Mutating a minibinder against a Micrococcales polyketide cyclase

Target, polyketide cyclase from Micrococcales: MPVISARTDLDALSMTFVTEHDAPVDRVWQLWADPRQLERWWGPPEWPATFTRHDFVPGGWSTYVMTGPSGERAPGWWIATRVSAPHRFEFDDGFEGQDGEPDPAMPAISCTVELDDVGGGRTRMTFTSRFPTPGDQAMLNGMGIEEGTRAALGQIDELLA

Starting binder: ENVVEELLRRLREIRGDGEPYTYREQLMIRGAIGVNEALQQFKAAGDPEADAMERRFLERIDRFLAIVAAEEAQ

Modelled complex:
Amino acid sequence: MPVISARTDLDALSMTFVTEHDAPVDRVWQLWADPRQLERWWGPPEWPATFTRHDFVPGGWSTYVMTGPSGERAPGWWIATRVSAPHRFEFDDGFEGQDGEPDPAMPAISCTVELDDVGGGRTRMTFTSRFPTPGDQAMLNGMGIEEGTRAALGQIDELLA
Amino acid sequence: ENVVEELLRRLREIRGDGEPYTYREQLMIRGAIGVNEALQQFKAAGDPEADAMERRFLERIDRFLAIVAAEEAQ
């Protein structure tokens, strides 16, 4: 089931995607909780993600790398700010600092995942990203970030099938 | 050369090797990775929007790299 809506809110500095899936909430939750499942959709096929750490608890760290076809590396990290199984996951999505470690002084994208049981063995997922500045949001919007996010979320249904 | 490879090559030409990428450069690289995936899916589906999407993205890359080059020259 593809994205059923996408909204940009310039006042809240956010972008929100809603998807619906033919799977119960606990199954959809595992797409986020299980790093071996998360790897199968977080990075696109040409830049597969590898999660080397995924402490899925409040305050826990995740570390990942997307690796390109020539071995190029695009690292990232999460800090979980809320983990309320199986309905709510909040995290900061950040970048490497000058020493190759997470740098909390660098801006991060604030993300929220909300899973709702909508009956019939189906789950609605609401994924919201909040950008640090209007300039950052404008830059990513101009780069087709909505289309890219839609494509990444579209990989989930194959995993659930 | 896909759009990510082009961005990375041009960044290296402007700033050289060995220095970590800045926040804005890392943000642009992540955007390029996502757009490249979407472009491949749109092209595979025969979607006419693919050319326009790629053009918009390459224009954004050009503008971003002009800023990086100006800052490097200072």

Every structure and outcome here is a computer prediction, and none has been confirmed by experiment.

1. What do the binder mutations R24->K and Q41->K mean for target engagement? Result: Probably no change. Lysine preserves R24's salt bridge to target D136, though not its packing against target M139. Position 41 only grazes target A151 with either side chain. The starting design remains the current lead.

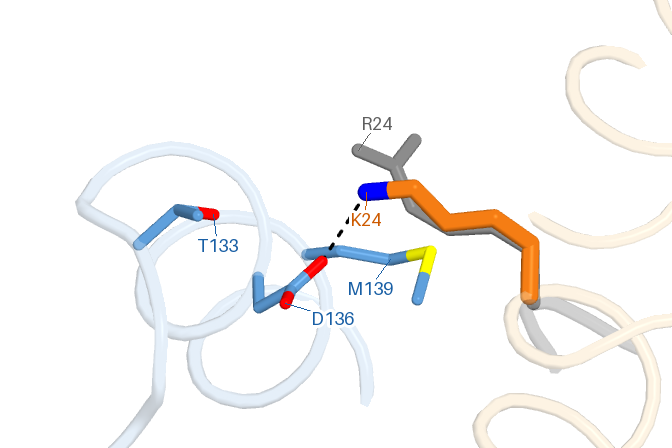
R24->K near target D136 and M139, with the old side chain gray, the new one orange and target residues blue. In every panel, a dashed line is a polar contact in that particular model; the discussion ignores those that don't recur across predictions.

2. Can I order E5->K with L27->V without losing binding? Result: Yes, predicted binding holds steady. K5 removes a like-charge pairing with target E72 but finds no lasting partner. The shorter V27 still meets target F95, M139 and L140, while losing target D136. Neither mutation is kept.

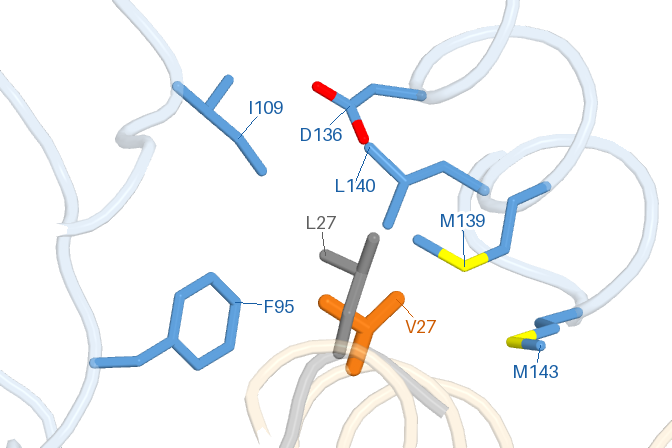
L27->V among target F95, D136, M139 and L140.

3. Does G31->N make this a weaker binder? Result: No, it is predicted to be stronger. The glycine, on binder helix 2, hardly reaches target L140 and M143. Asparagine rests against that leucine and hydrogen bonds to the backbone of target I145, so it may be filling unused space with a useful polar group. G31->N joins the current lead.

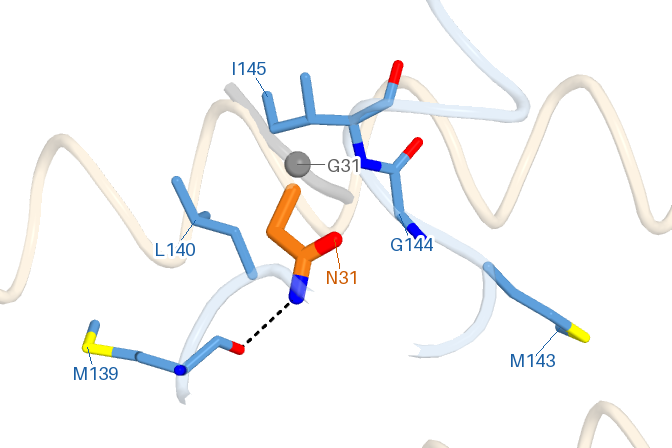
G31->N beside target L140, M143 and I145.

4. Does F64->W weaken the interaction? Result: No, the modelled interaction tightens. Both rings lie against target M139 from binder helix 3, and the larger one may cover that flexible, greasy side chain better. Nearby, target M143 gains packing from binder M28 and a backbone hydrogen bond with binder N31. F64->W is carried forward.

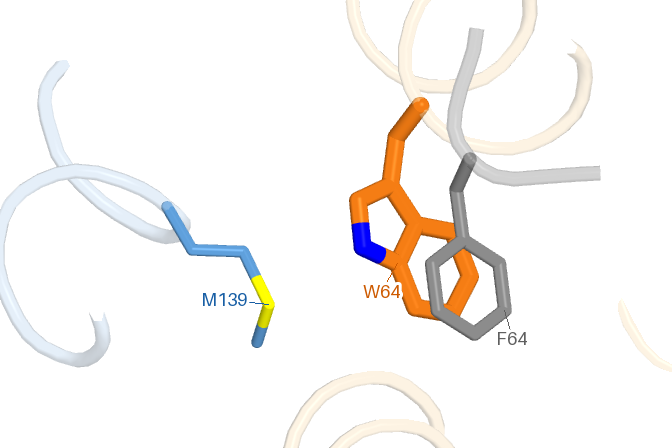
F64->W against target M139.

5. What happens if we go with P20->N? Result: Predicted binding gets much weaker. The proline sits in the loop before helix 2 and leans on target Q98, which asparagine only brushes. Proline's rigidity may also hold the loop in shape, so it could matter beyond its own contact. P20 stays.

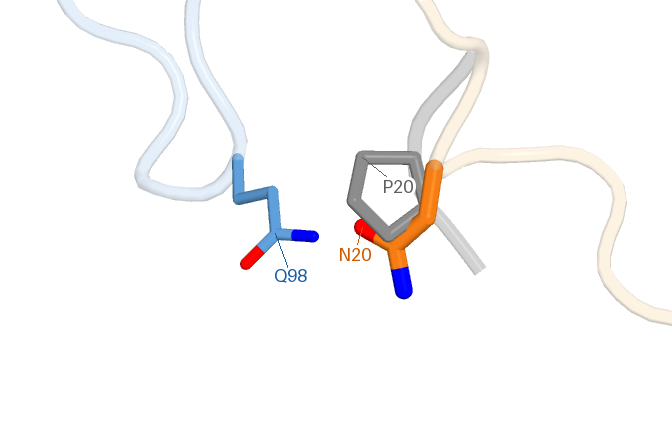
P20->N next to target Q98.

6. How does I33->L affect target engagement? Result: Probably weaker engagement. On helix 2, isoleucine nestles against target P44, W47 and M66. Leucine trades target M66 for E46, and the binder sits differently. Since the two side chains are isomers, shape seems to matter here as well as hydrophobicity.

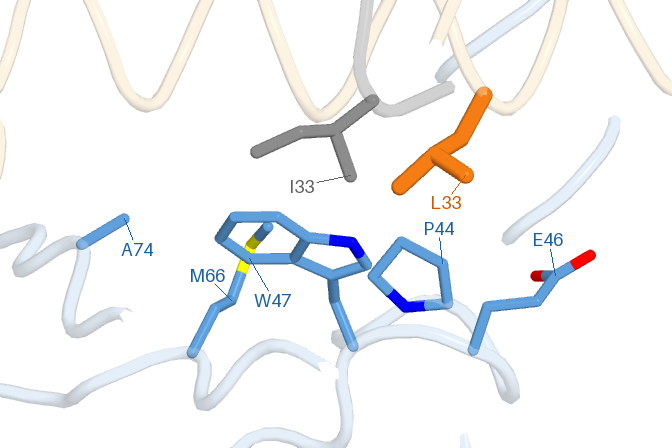
I33->L among target P44, E46, W47 and M66.

7. Is Y23->V safe to order? Result: No, binding is expected to drop. This helix 2 tyrosine contacts target F95, P107 and D136, hydrogen bonding to the aspartate. Valine reaches only target F95 and M106, and its lack of both ring and hydroxyl plausibly explains the loss.

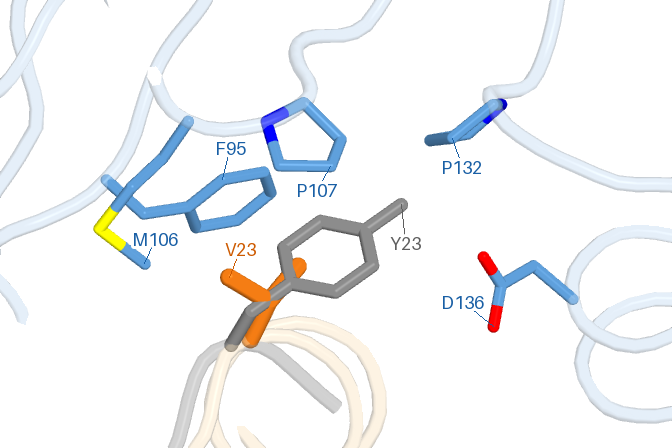
Y23->V near target F95, M106, P107 and D136.

8. Would Y23->E make a weaker binder? Result: Yes, far weaker by prediction. The variant cannot be placed reliably on the target, so its contacts are unknown. Glutamate would presumably strip away the tyrosine's ring packing and put a negative charge beside target D136.

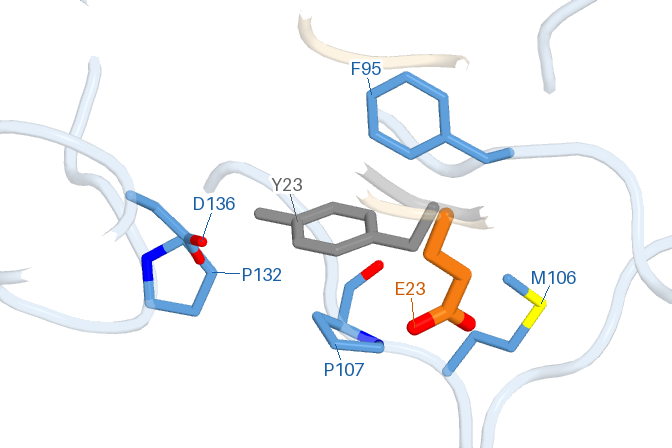
Y23->E laid onto the current lead's pose, near target F95, P107 and D136.

9. Do V35->F and E37->Y together weaken the interaction? Result: No, the computed interaction is essentially unaffected. On helix 2, F35 keeps target G144 and adds E147, while Y37 extends from target P44 to P45, A151 and Q155. Losses elsewhere, including binder N36's hydrogen bond to target E46, may offset these gains. The pair is set aside.

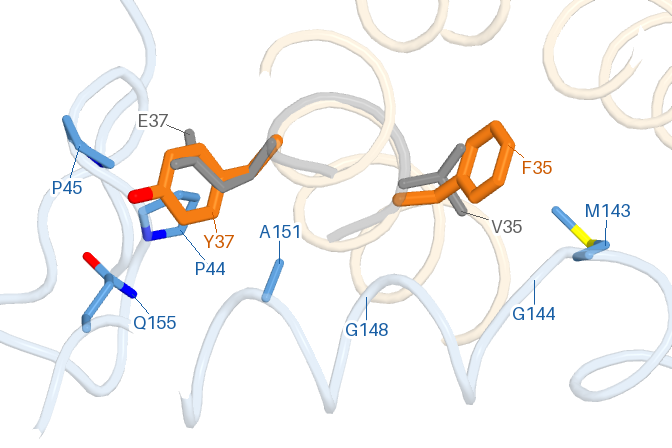
V35->F and E37->Y near target P44, P45, G144, A151 and Q155.

10. What happens to binding with E37->I? Result: It is predicted to fall sharply. Isoleucine retains target P44 and adds A151 and A152, but binder R60 and I61 come away from target M143. The contacts do not readily explain so large a drop, though a beta-branched residue may suit this helical site poorly.

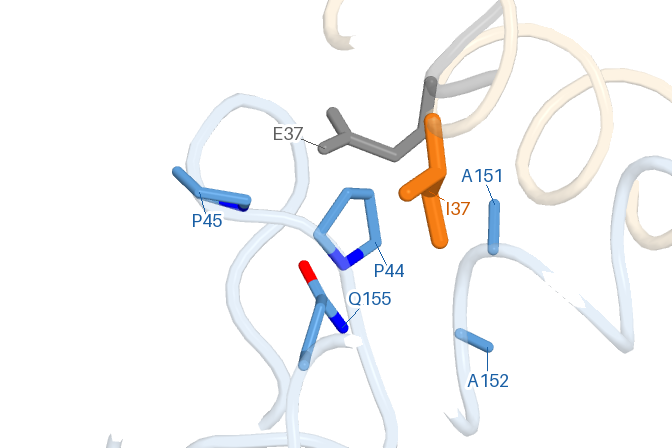
E37->I beside target P44, A151 and A152.

11. What would you predict for engagement with I33->H? Result: Probably much weaker engagement. No trustworthy bound arrangement emerges. A flat, polar histidine seems a poor substitute for isoleucine against target P44, W47 and M66, a nonpolar patch where even leucine falls short.

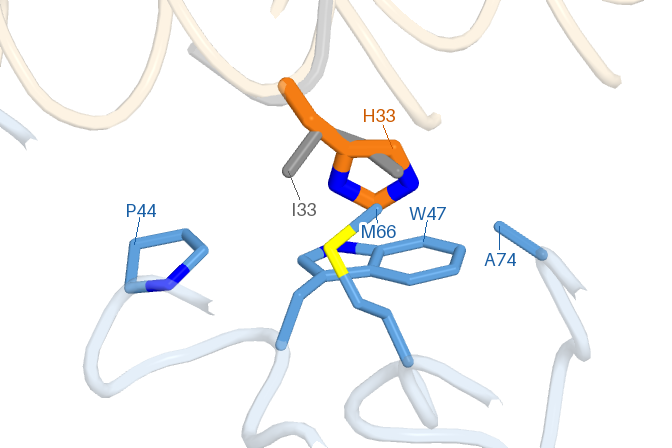
I33->H laid onto the current lead's pose, near target P44, W47 and M66.

12. Can I order R24->K and Q41->K now that the current lead carries N31 and W64? Result: No, predicted binding drops. K24 keeps the salt bridge to target D136, and position 41 swaps packing against target A151 for a hydrogen bond to its backbone. Binder R60 and I61 lose target M143. The same pair is neutral in round 1, suggesting that its effect depends on the surrounding design.

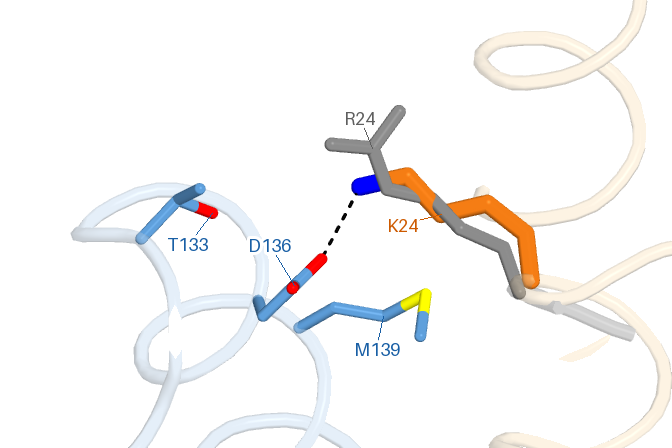
R24->K near target T133, D136 and M139.

13. Might Q26->E make this a weaker binder? Result: Yes, it is predicted to be much weaker. The helix 2 glutamine lies against target F95 and hydrogen bonds to the backbone of target E96. The variant has no dependable placement. Glutamate is nearly the same shape, which points to the added charge or the missing hydrogen bond donor.

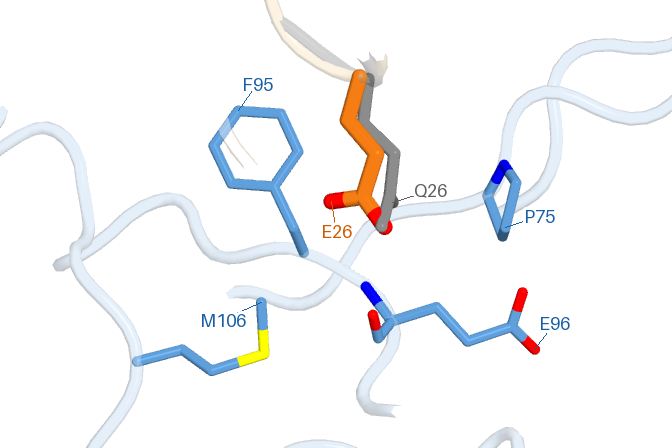
Q26->E laid onto the current lead's pose, near target F95 and E96.

14. Do R30->K and E37->M weaken the interaction? Result: Yes, the modelled interaction weakens. From helix 2, R30 forms a salt bridge with target D93 and hydrogen bonds to target Y64 and the backbones of P75 and G94. Lysine keeps only the bond to target P75 and the packing against F95. M37 adds target A151, A152 and Q155 to P44. The lost arginine network is a likely cause, but this round does not separate the mutations.

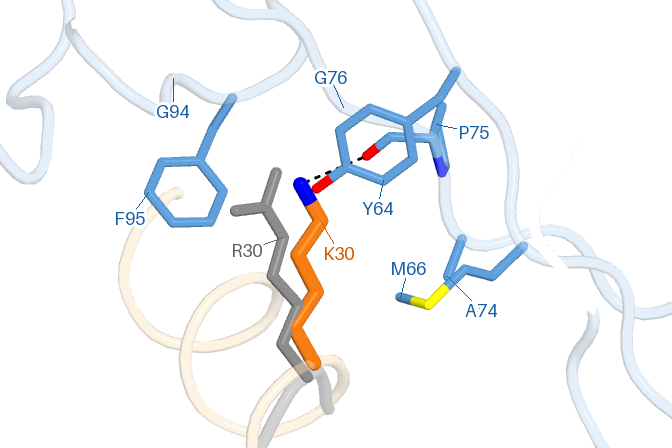
R30->K among target Y64, P75, G94 and F95.

15. What if we go with L8->Y? Result: Predicted binding gets weaker. Both side chains reach from helix 1 to target W47 and E72, so the local contacts offer no explanation. Farther off, binder W64 replaces R60 and I61 against target M143.

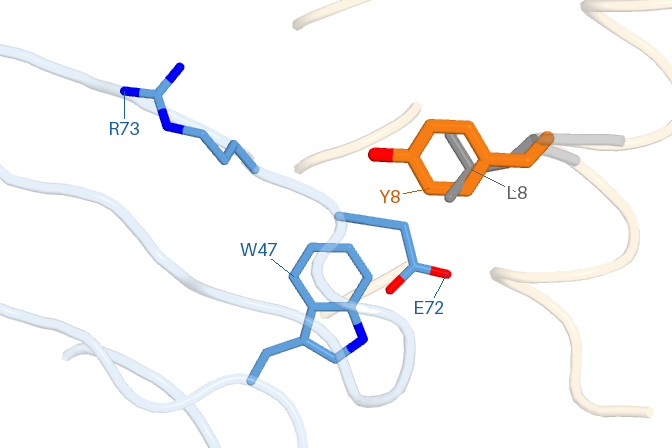
L8->Y beside target W47 and E72.

16. What is the consequence of M28->W for engagement? Result: Probably weaker engagement. Like methionine, tryptophan meets target M139 and M143 from helix 2, but binder R60 and I61 lose their hold on the latter. The bulky ring may crowd this part of the interface.

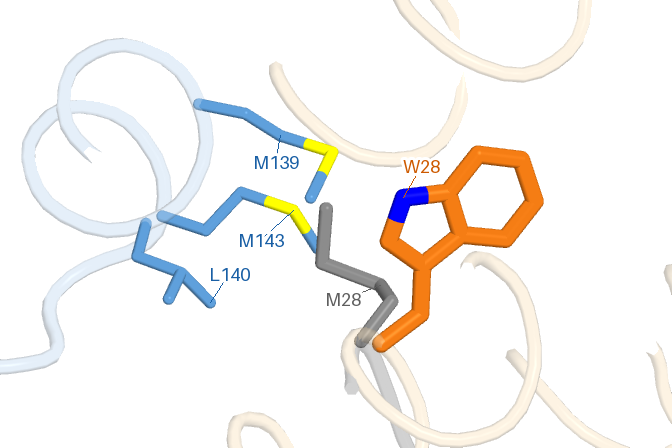
M28->W against target M139, L140 and M143.

17. Can I order Q26->Y without worrying about binding? Result: No, binding is expected to drop steeply. The prediction finds no convincing way to seat this variant. Together with round 13, that suggests a specific need for glutamine's slim, neutral amide beside target F95 and the backbone of E96.

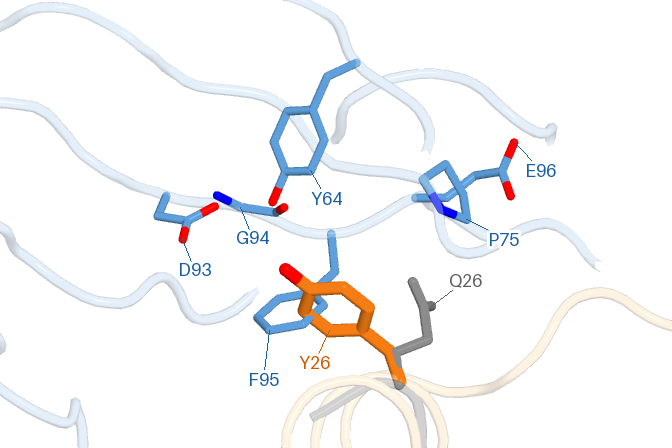
Q26->Y laid onto the current lead's pose, near target F95 and E96.

18. Do M28->V and V35->F make a weaker binder? Result: No, the predicted binding is stronger. V28 still meets target M139 and M143, F35 stays against target G144, and binder W64 shifts from target M139 to M143. A smaller residue at 28 may let the helices settle, or the ring at 35 may cover the glycine better. Neither is tested alone, and both join the current lead.

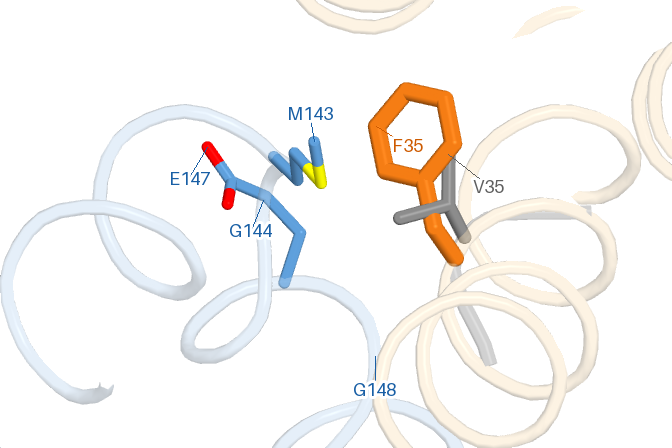
V35->F near target M143, G144 and E147.

19. Does R30->Y weaken the interaction? Result: Yes, the computed interaction weakens greatly, and the binder's position becomes uncertain. Tyrosine cannot replace arginine's salt bridge to target D93, and probably cannot match its hydrogen bonds to target Y64 and the G94 backbone. R30 stays.

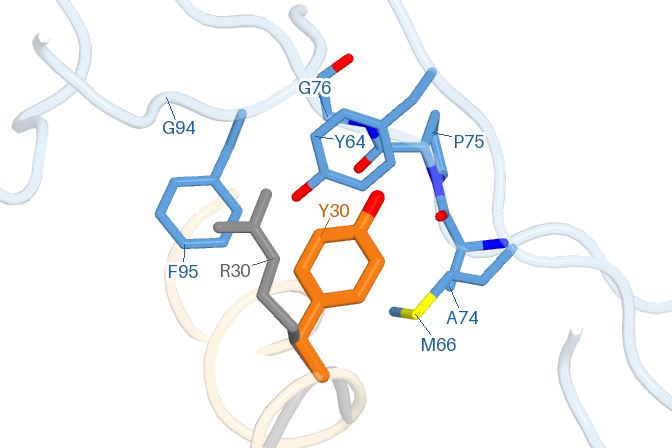
R30->Y laid onto the current lead's pose, near target Y64, G94 and F95.

The best design carries M28->V, G31->N, V35->F and F64->W. It is predicted to bind far better than the start, with a confidently modelled interface.

Final binder: ENVVEELLRRLREIRGDGEPYTYREQLVIRNAIGFNEALQQFKAAGDPEADAMERRFLERIDRWLAIVAAEEAQ

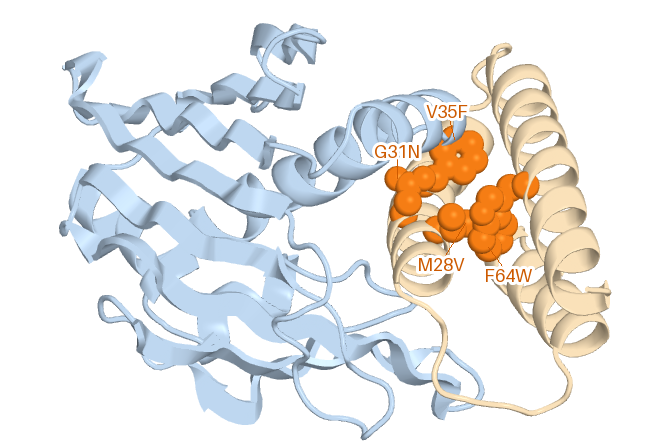
The final complex, with the target pale blue, the binder pale orange and the mutated side chains as orange spheres.

So what does this target want? The predictions favor an interface carried by binder helix 2, with precise polar partners around target F95: Y23 for target D136, Q26 for the target's E96 backbone, and R30 for target D93 and Y64. They also favor isoleucine at binder position 33, against target P44, W47 and M66, supported by leucine at 8 and proline at 20.

The predicted gains lie along target M139 to I145. There the binder does best with asparagine at 31 to bond with the backbone, tryptophan at 64 to cover methionine, and valine at 28 paired with phenylalanine at 35. The predictions argue against acids at binder positions 23 and 26, aromatic rings at 26, 28, 30 and 33, and isoleucine at 37. Even conservative swaps deserve caution, and added contacts alone do not promise better predicted binding.